The starting design is a 68-residue minibinder, two helices joined by a loop, set against a flagellar protein from Terribacillus (possibly one domain of it).

Target sequence: MLELANCVRCGSVFARDYRDICPNCHREEERSFQMVHQYLRKRENRQATIQQITEVTTVPESLIIKFVREKRLQPSQFPMLSYSCRNCSNQITEGEICTDCKDQMRKDLDIARELDDKRVAAGVKEQRVYYNADRSAK

Starting design: SRDERRLRRLRREMARKERRLRRMQREMWESLDDDDEEEDRRFYRLMGEIDDLWAEHSDLYIAVALAQ

In silico complex, binder last:
Amino acid sequence: MLELANCVRCGSVFARDYRDICPNCHREEERSFQMVHQYLRKRENRQATIQQITEVTTVPESLIIKFVREKRLQPSQFPMLSYSCRNCSNQITEGEICTDCKDQMRKDLDIARELDDKRVAAGVKEQRVYYNADRSAK
Amino acid sequence: SRDERRLRRLRREMARKERRLRRMQREMWESLDDDDEEEDRRFYRLMGEIDDLWAEHSDLYIAVALAQ
């Protein structure tokens, strides 16, 4: 079901389905996509980095990154289209954060859960041990 | 209504062209050939056709919504 929404780029009202930008702004992005794609399709440019593409085409890096995230530019065909993880300096070709950061976040959550469980357990033991508390301070 | 039929027709046509676009893109990814300028032009033309239909659909949808 469509709904009326305001374009996040220009503010125009449009009938939104799944995009956040209106047809006119999207058409501007498609022109930029065409420039980048034409550049990369040439064999001599196949190894270009996102920074090199920006320098030649003047298309902002953020927009090229968007095309990579959307799978419109495939790393299997354009192997140097990596960009920085949002959380660290690791280079990725999909998503917003690298697997190392995802794994570290999972470990941090597990550690926080373990500390929480130990506080609850220690609280229970402290309640039960108040009569015997402070043995280390003896 | 006539506008509702037009809106449905536009959506169906957009869906057809989007499927064709995805097929073309997949075929281009599977090919190691580059510099096929005519194939690239056809691909970009289809992209433009979809955007034109989307803009027409959006304008008509808004007009219908404002007319109540």

Helix 2 supplies most of the interface. At one end, binder Tyr61 and Ile62 cover the target's strands. Binder Trp54 lies against target Pro23 and its neighbours, while binder Met47 and Tyr44 follow a target helix from Glu30 to Gln38. From helix 1, Trp29 reaches target Gln74 and Gln77. All structures and binding effects here are computed, not measured.

## Mutant 1: D35Y and W54D

With D35Y and W54D, predicted affinity decreases sharply. Binder loop residue Asp35 only grazes the target, whereas Trp54 rests against target Phe14, Arg19, Cys22, Pro23 and His26. The mutant cannot be placed reliably. Trading that broad ring for a small charge is the likelier cause, though neither mutation is tested alone.

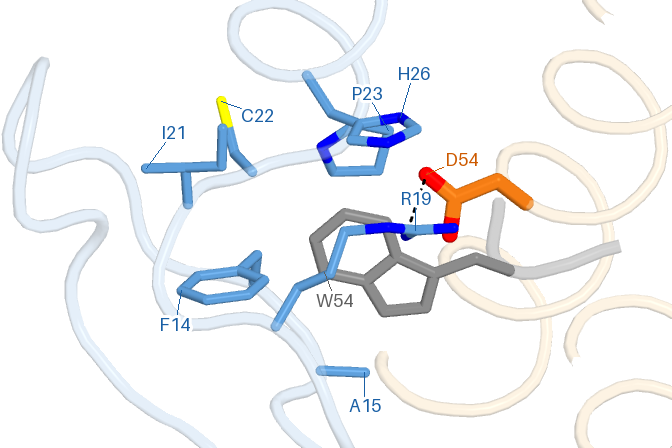
W54D near target Phe14, Pro23 and His26, with the old side chain gray, the new one orange and target residues blue. These views use one predicted model apiece and draw its polar contacts as dashes; the text counts only contacts that most of the models share.

## Mutant 2: S58N

S58N is predicted to be helpful and is carried forward. Like serine, asparagine hydrogen-bonds to the backbone of target Ala15, but it also meets Phe14 and Pro23. Its longer reach seems to outweigh the contacts that binder Trp54 and Ala55 lose with those residues.

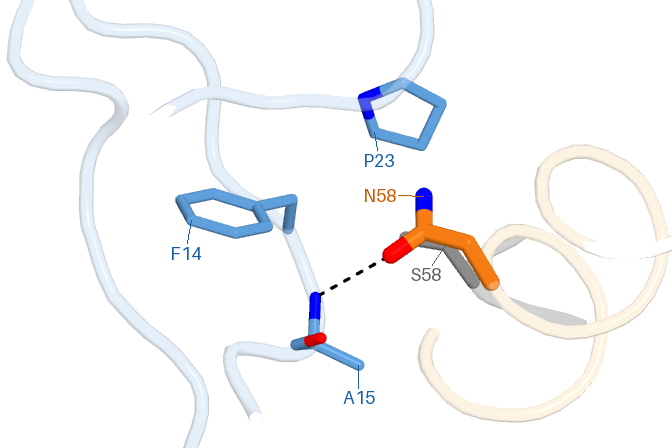
S58N beside target Phe14, Ala15 and Pro23.

## Mutant 3: E37L

E37L leaves predicted binding essentially unchanged and is not kept. Neither side chain at this helix 2 position engages the target consistently.

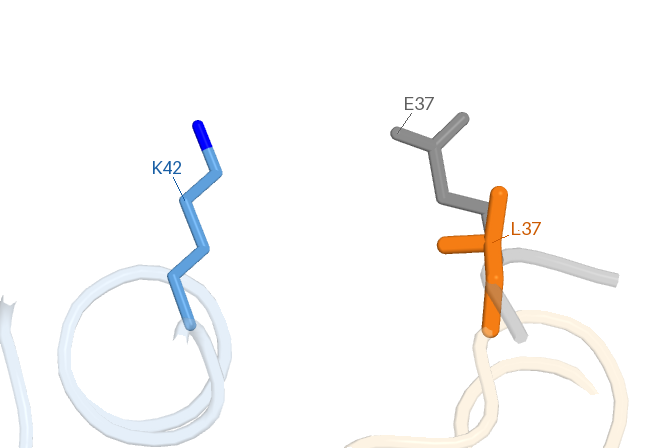
E37L with target Lys42.

## Mutant 4: E37L and Y44I

Pairing E37L with Y44I has a strongly negative predicted effect. Binder Tyr44 lies along target Gln34, His37 and Gln38, hydrogen-bonding to His37 and the Gln38 backbone; the mutant has no dependable modelled placement. Since E37L alone appears harmless, the likely cause is isoleucine, which lacks both ring and hydroxyl.

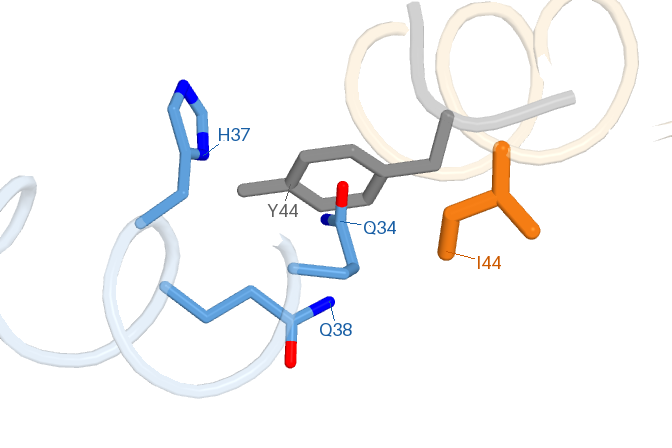
Y44I beside target Gln34, His37 and Gln38.

## Mutant 5: D51S

Predicted affinity increases with D51S, which joins S58N in the best design so far. Binder Asp51 sits near the negative charge of target Glu30, while serine only brushes His26 and Arg27, so relief of repulsion probably explains the gain. Elsewhere, binder Trp54 regains target Phe14, and binder Glu18 forms a salt bridge with target Arg19.

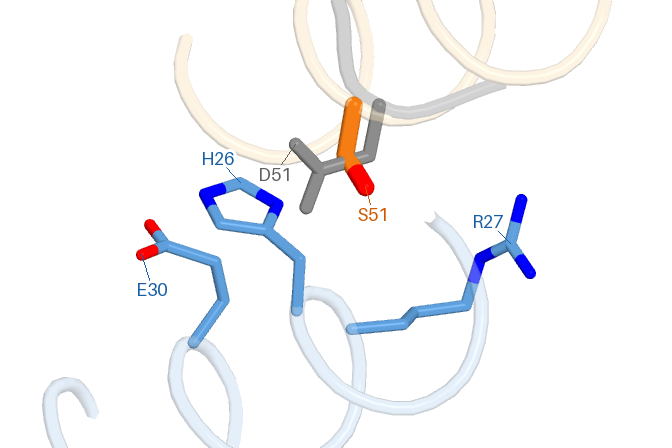
D51S near target His26, Arg27 and Glu30.

## Mutant 6: G48D

G48D is predicted to be harmless but no better, so glycine stays. Aspartate adds a hydrogen bond to target Gln34 where glycine has no lasting contact. Losses elsewhere, including binder Glu18's salt bridge, may offset it.

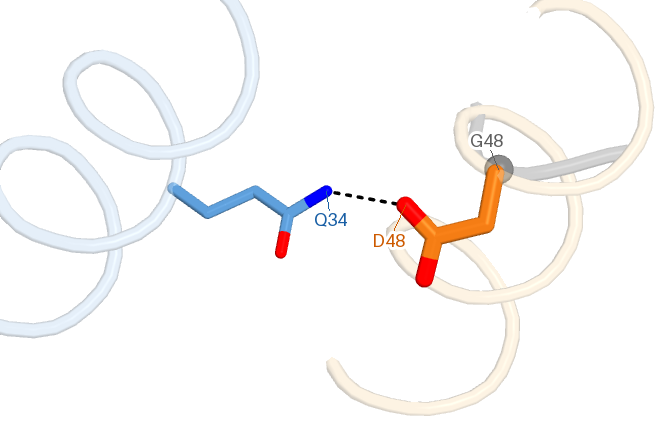
G48D with target Gln34.

## Mutant 7: F43A

Predicted binding is greatly reduced by F43A. Binder Phe43 leans on target His37, a contact alanine fails to maintain. Binder Met28 and Trp29 meet His37 instead, and loop contacts with target Arg41 and Arg43 disappear, suggesting that the ring helps position the surrounding interface.

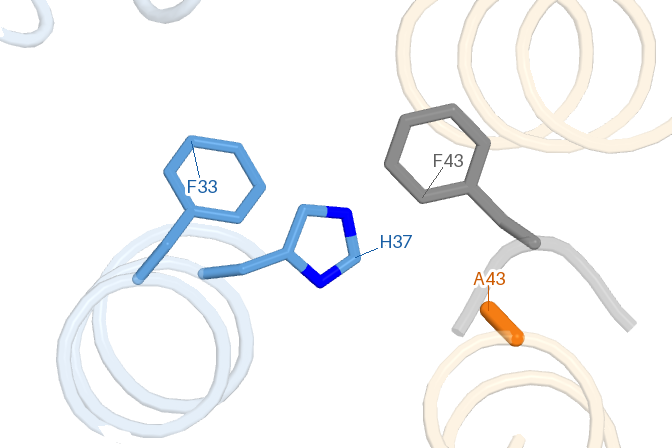
F43A near target Phe33 and His37.

## Mutant 8: M47R and A55I

Together, M47R and A55I are predicted to be very harmful. Binder Met47 lies against target Glu30 and Phe33. Arginine forms a salt bridge with Glu30, but loses Phe33 and brings positive charge near target Arg72. Binder Ile55 contacts target Pro23 and Arg27 more fully than alanine does. Arginine looks the likelier problem, although the pair leaves this unresolved.

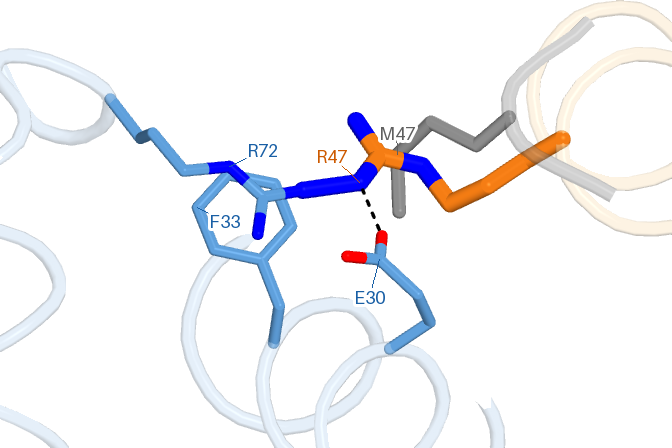
M47R among target Glu30, Phe33 and Arg72.

## Mutant 9: F43N

For F43N, the predicted effect is strongly negative. Asparagine hydrogen-bonds to target Gln34 but gives up His37, and the same loop contacts vanish as with alanine. A small polar group apparently cannot replace the ring.

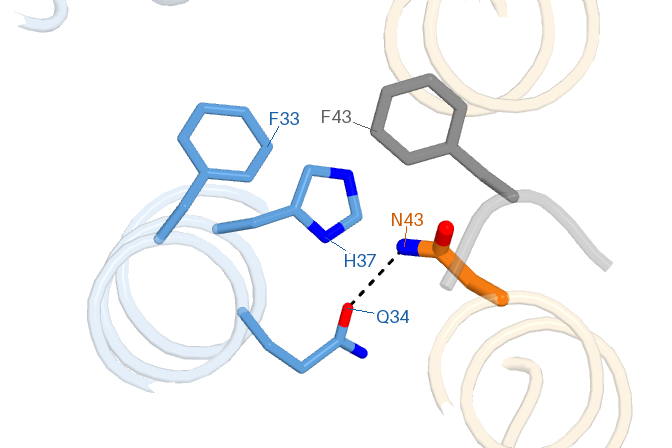
F43N near target Phe33, Gln34 and His37.

## Mutant 10: Q25I and M28A

With Q25I and M28A in helix 1, predicted affinity decreases steeply. Binder Gln25's hydrogen bond to the backbone of target Arg72 gives way to a glancing contact, and alanine loses Met28's contact with target Arg41. Either loss, or both, could be responsible.

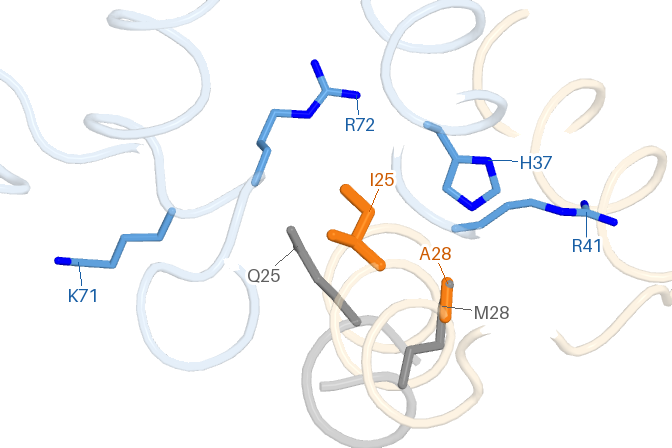
Q25I and M28A with target His37, Arg41, Lys71 and Arg72.

## Mutant 11: Y44F

Y44F is predicted to be harmful. The ring still lies along target Gln34, His37 and Gln38, but the hydrogen bonds to His37 and the Gln38 backbone are gone. Only the hydroxyl differs, which suggests that its polar contacts matter.

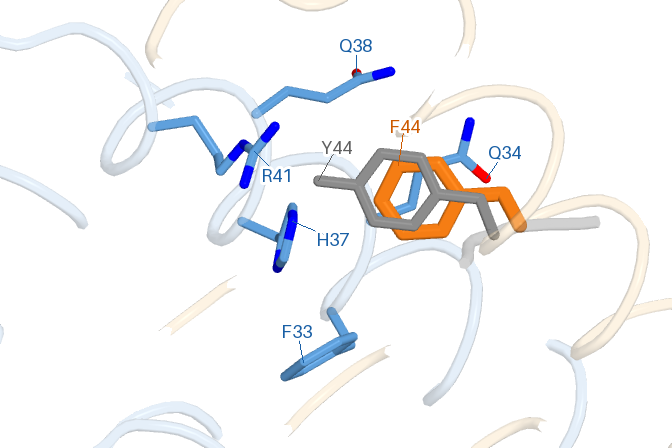
Y44F beside target Gln34, His37 and Gln38.

## Mutant 12: Q25L and W54Y

When Q25L and W54Y are combined, predicted binding is improved, and both enter the best design so far. Binder Leu25 trades glutamine's hydrogen bond for packing against target Phe33 and Arg72. Binder Tyr54 keeps tryptophan's contacts with target Arg19, Cys22, Pro23 and His26, loses Phe14 and Asp17, and hydrogen-bonds to the Ile21 backbone. Elsewhere, binder Arg11 gains a salt bridge with target Asp17. Both the nonpolar packing and the new hydroxyl may help, but their shares cannot be separated.

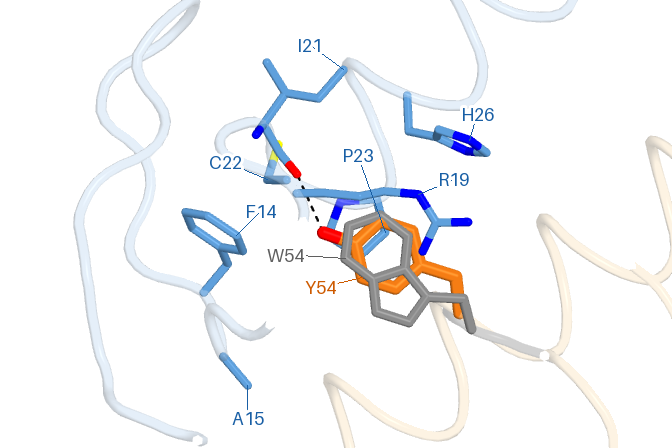
W54Y among target Arg19, Ile21, Cys22, Pro23 and His26.

## Mutant 13: Y61F

The predicted effect of Y61F is neutral, and tyrosine stays. Phenylalanine loses the hydrogen bond to the backbone of target Leu2, but still covers Leu2, Leu4 and Ala15 and adds Glu3. Here the ring seems to matter more than the hydroxyl.

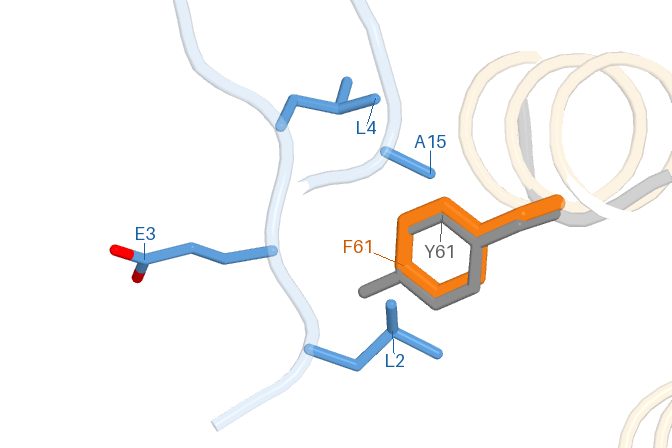
Y61F beside target Leu2, Glu3, Leu4 and Ala15.

## Mutant 14: L32N and D36E

L32N and D36E leave predicted affinity about the same and are not kept. In the binder loop, residue 32 skims target Arg43 either way, and Glu36 loses only aspartate's faint contact with target Arg41. Both side chains appear peripheral.

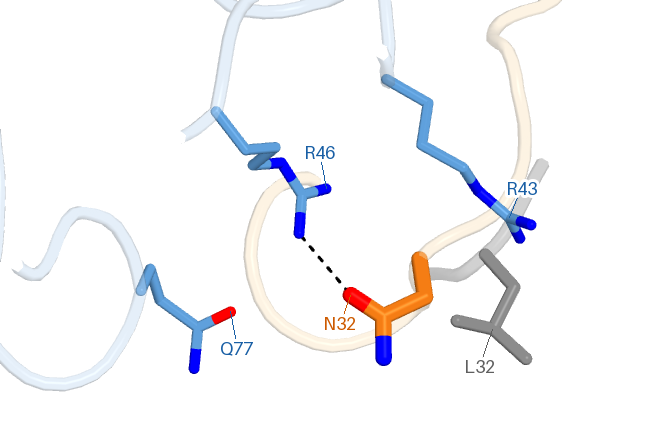
L32N near target Arg43, Arg46 and Gln77.

## Mutant 15: Y44T

Predicted binding is reduced with Y44T. Threonine touches and hydrogen-bonds to target Gln34, but loses His37 and Gln38. It offers a hydroxyl, yet is probably too short to span the surface that tyrosine covers.

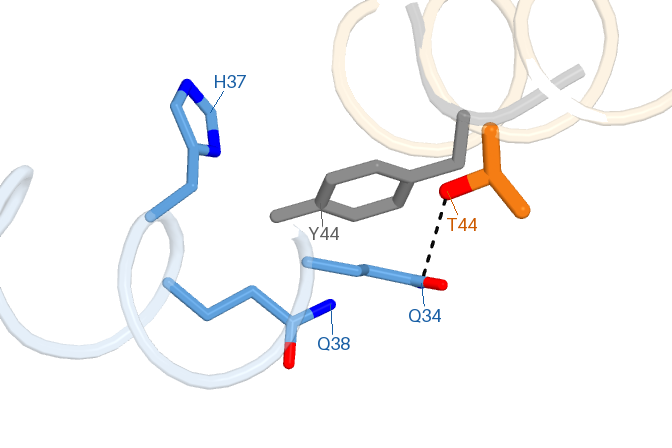
Y44T beside target Gln34, His37 and Gln38.

## Mutant 16: L32D

L32D is predicted to be harmless, without a gain, and is not carried forward. A light touch on target Arg43 becomes a hydrogen bond from the binder's backbone, which needs no particular side chain and fits this position's apparent tolerance.

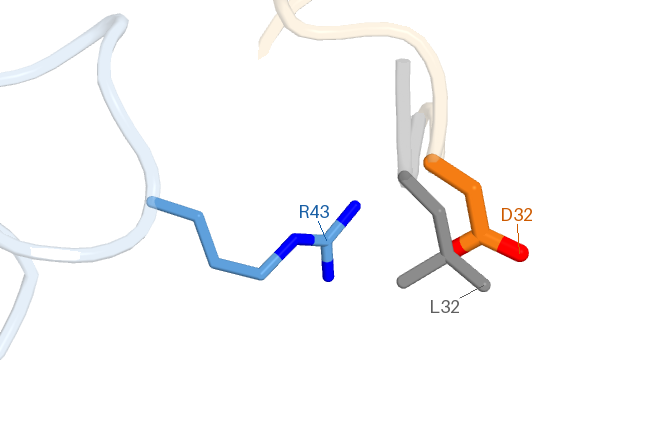
L32D with target Arg43.

## Mutant 17: M47K

Predicted affinity decreases greatly with M47K. Like arginine, lysine pairs with target Glu30, loses Phe33 and approaches the positive Arg72. This time the mutation stands alone, supporting the inference that a salt bridge here cannot repay lost nonpolar contact and added repulsion.

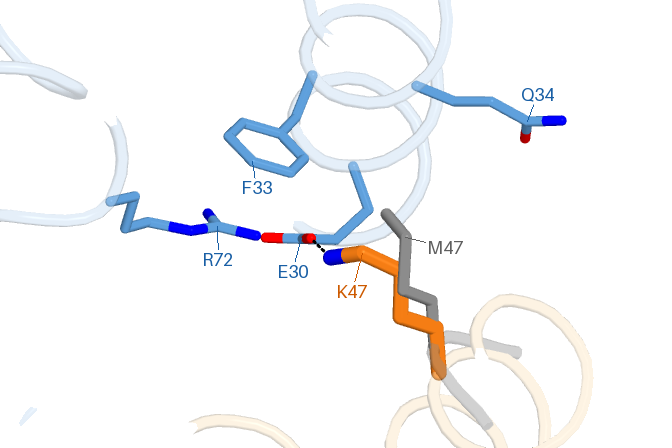
M47K among target Glu30, Phe33, Gln34 and Arg72.

## The resulting design

The best design overall carries Q25L, D51S, W54Y and S58N. Its predicted binding is greatly improved over the start, and its interface is modelled with confidence.

Final design: SRDERRLRRLRREMARKERRLRRMLREMWESLDDDDEEEDRRFYRLMGEISDLYAEHNDLYIAVALAQ

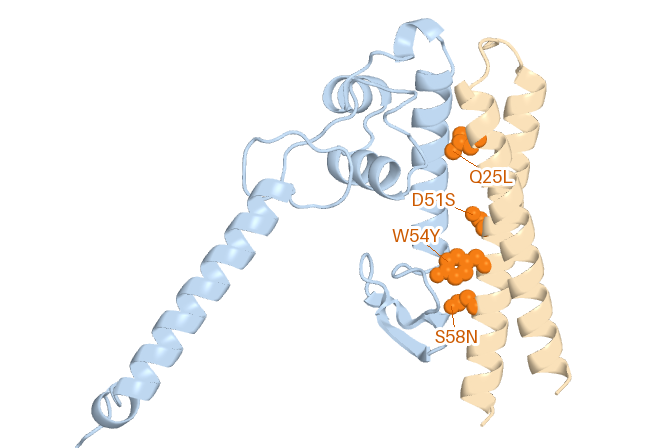
The final complex, with the target pale blue, the binder pale orange and side chains that differ from the start as orange spheres.

## What this target wants

The predictions favor a helix that presents Phe43, Tyr44 and Met47 to the target surface around Phe33 and His37. That means a bulky ring at binder position 43, a ring with a hydroxyl at 44 and an uncharged, nonpolar chain at 47. Further along, they favor neutral serine at 51 and asparagine at 58, which combines packing with a hydrogen bond to the target backbone. An aromatic residue at 54, leucine at 25 and methionine at 28 also look favorable, though that evidence comes only from paired mutations. Position 61 accepts either tyrosine or phenylalanine, while 32, 36, 37 and 48 tolerate the changes tried.

The predictions argue against shrinking the rings at 43 and 44, placing positive charge at 47, or placing negative charge at 51 and probably 54. At 43, 44 and 47, they consistently favor keeping the existing packing over trading it for a new hydrogen bond or salt bridge.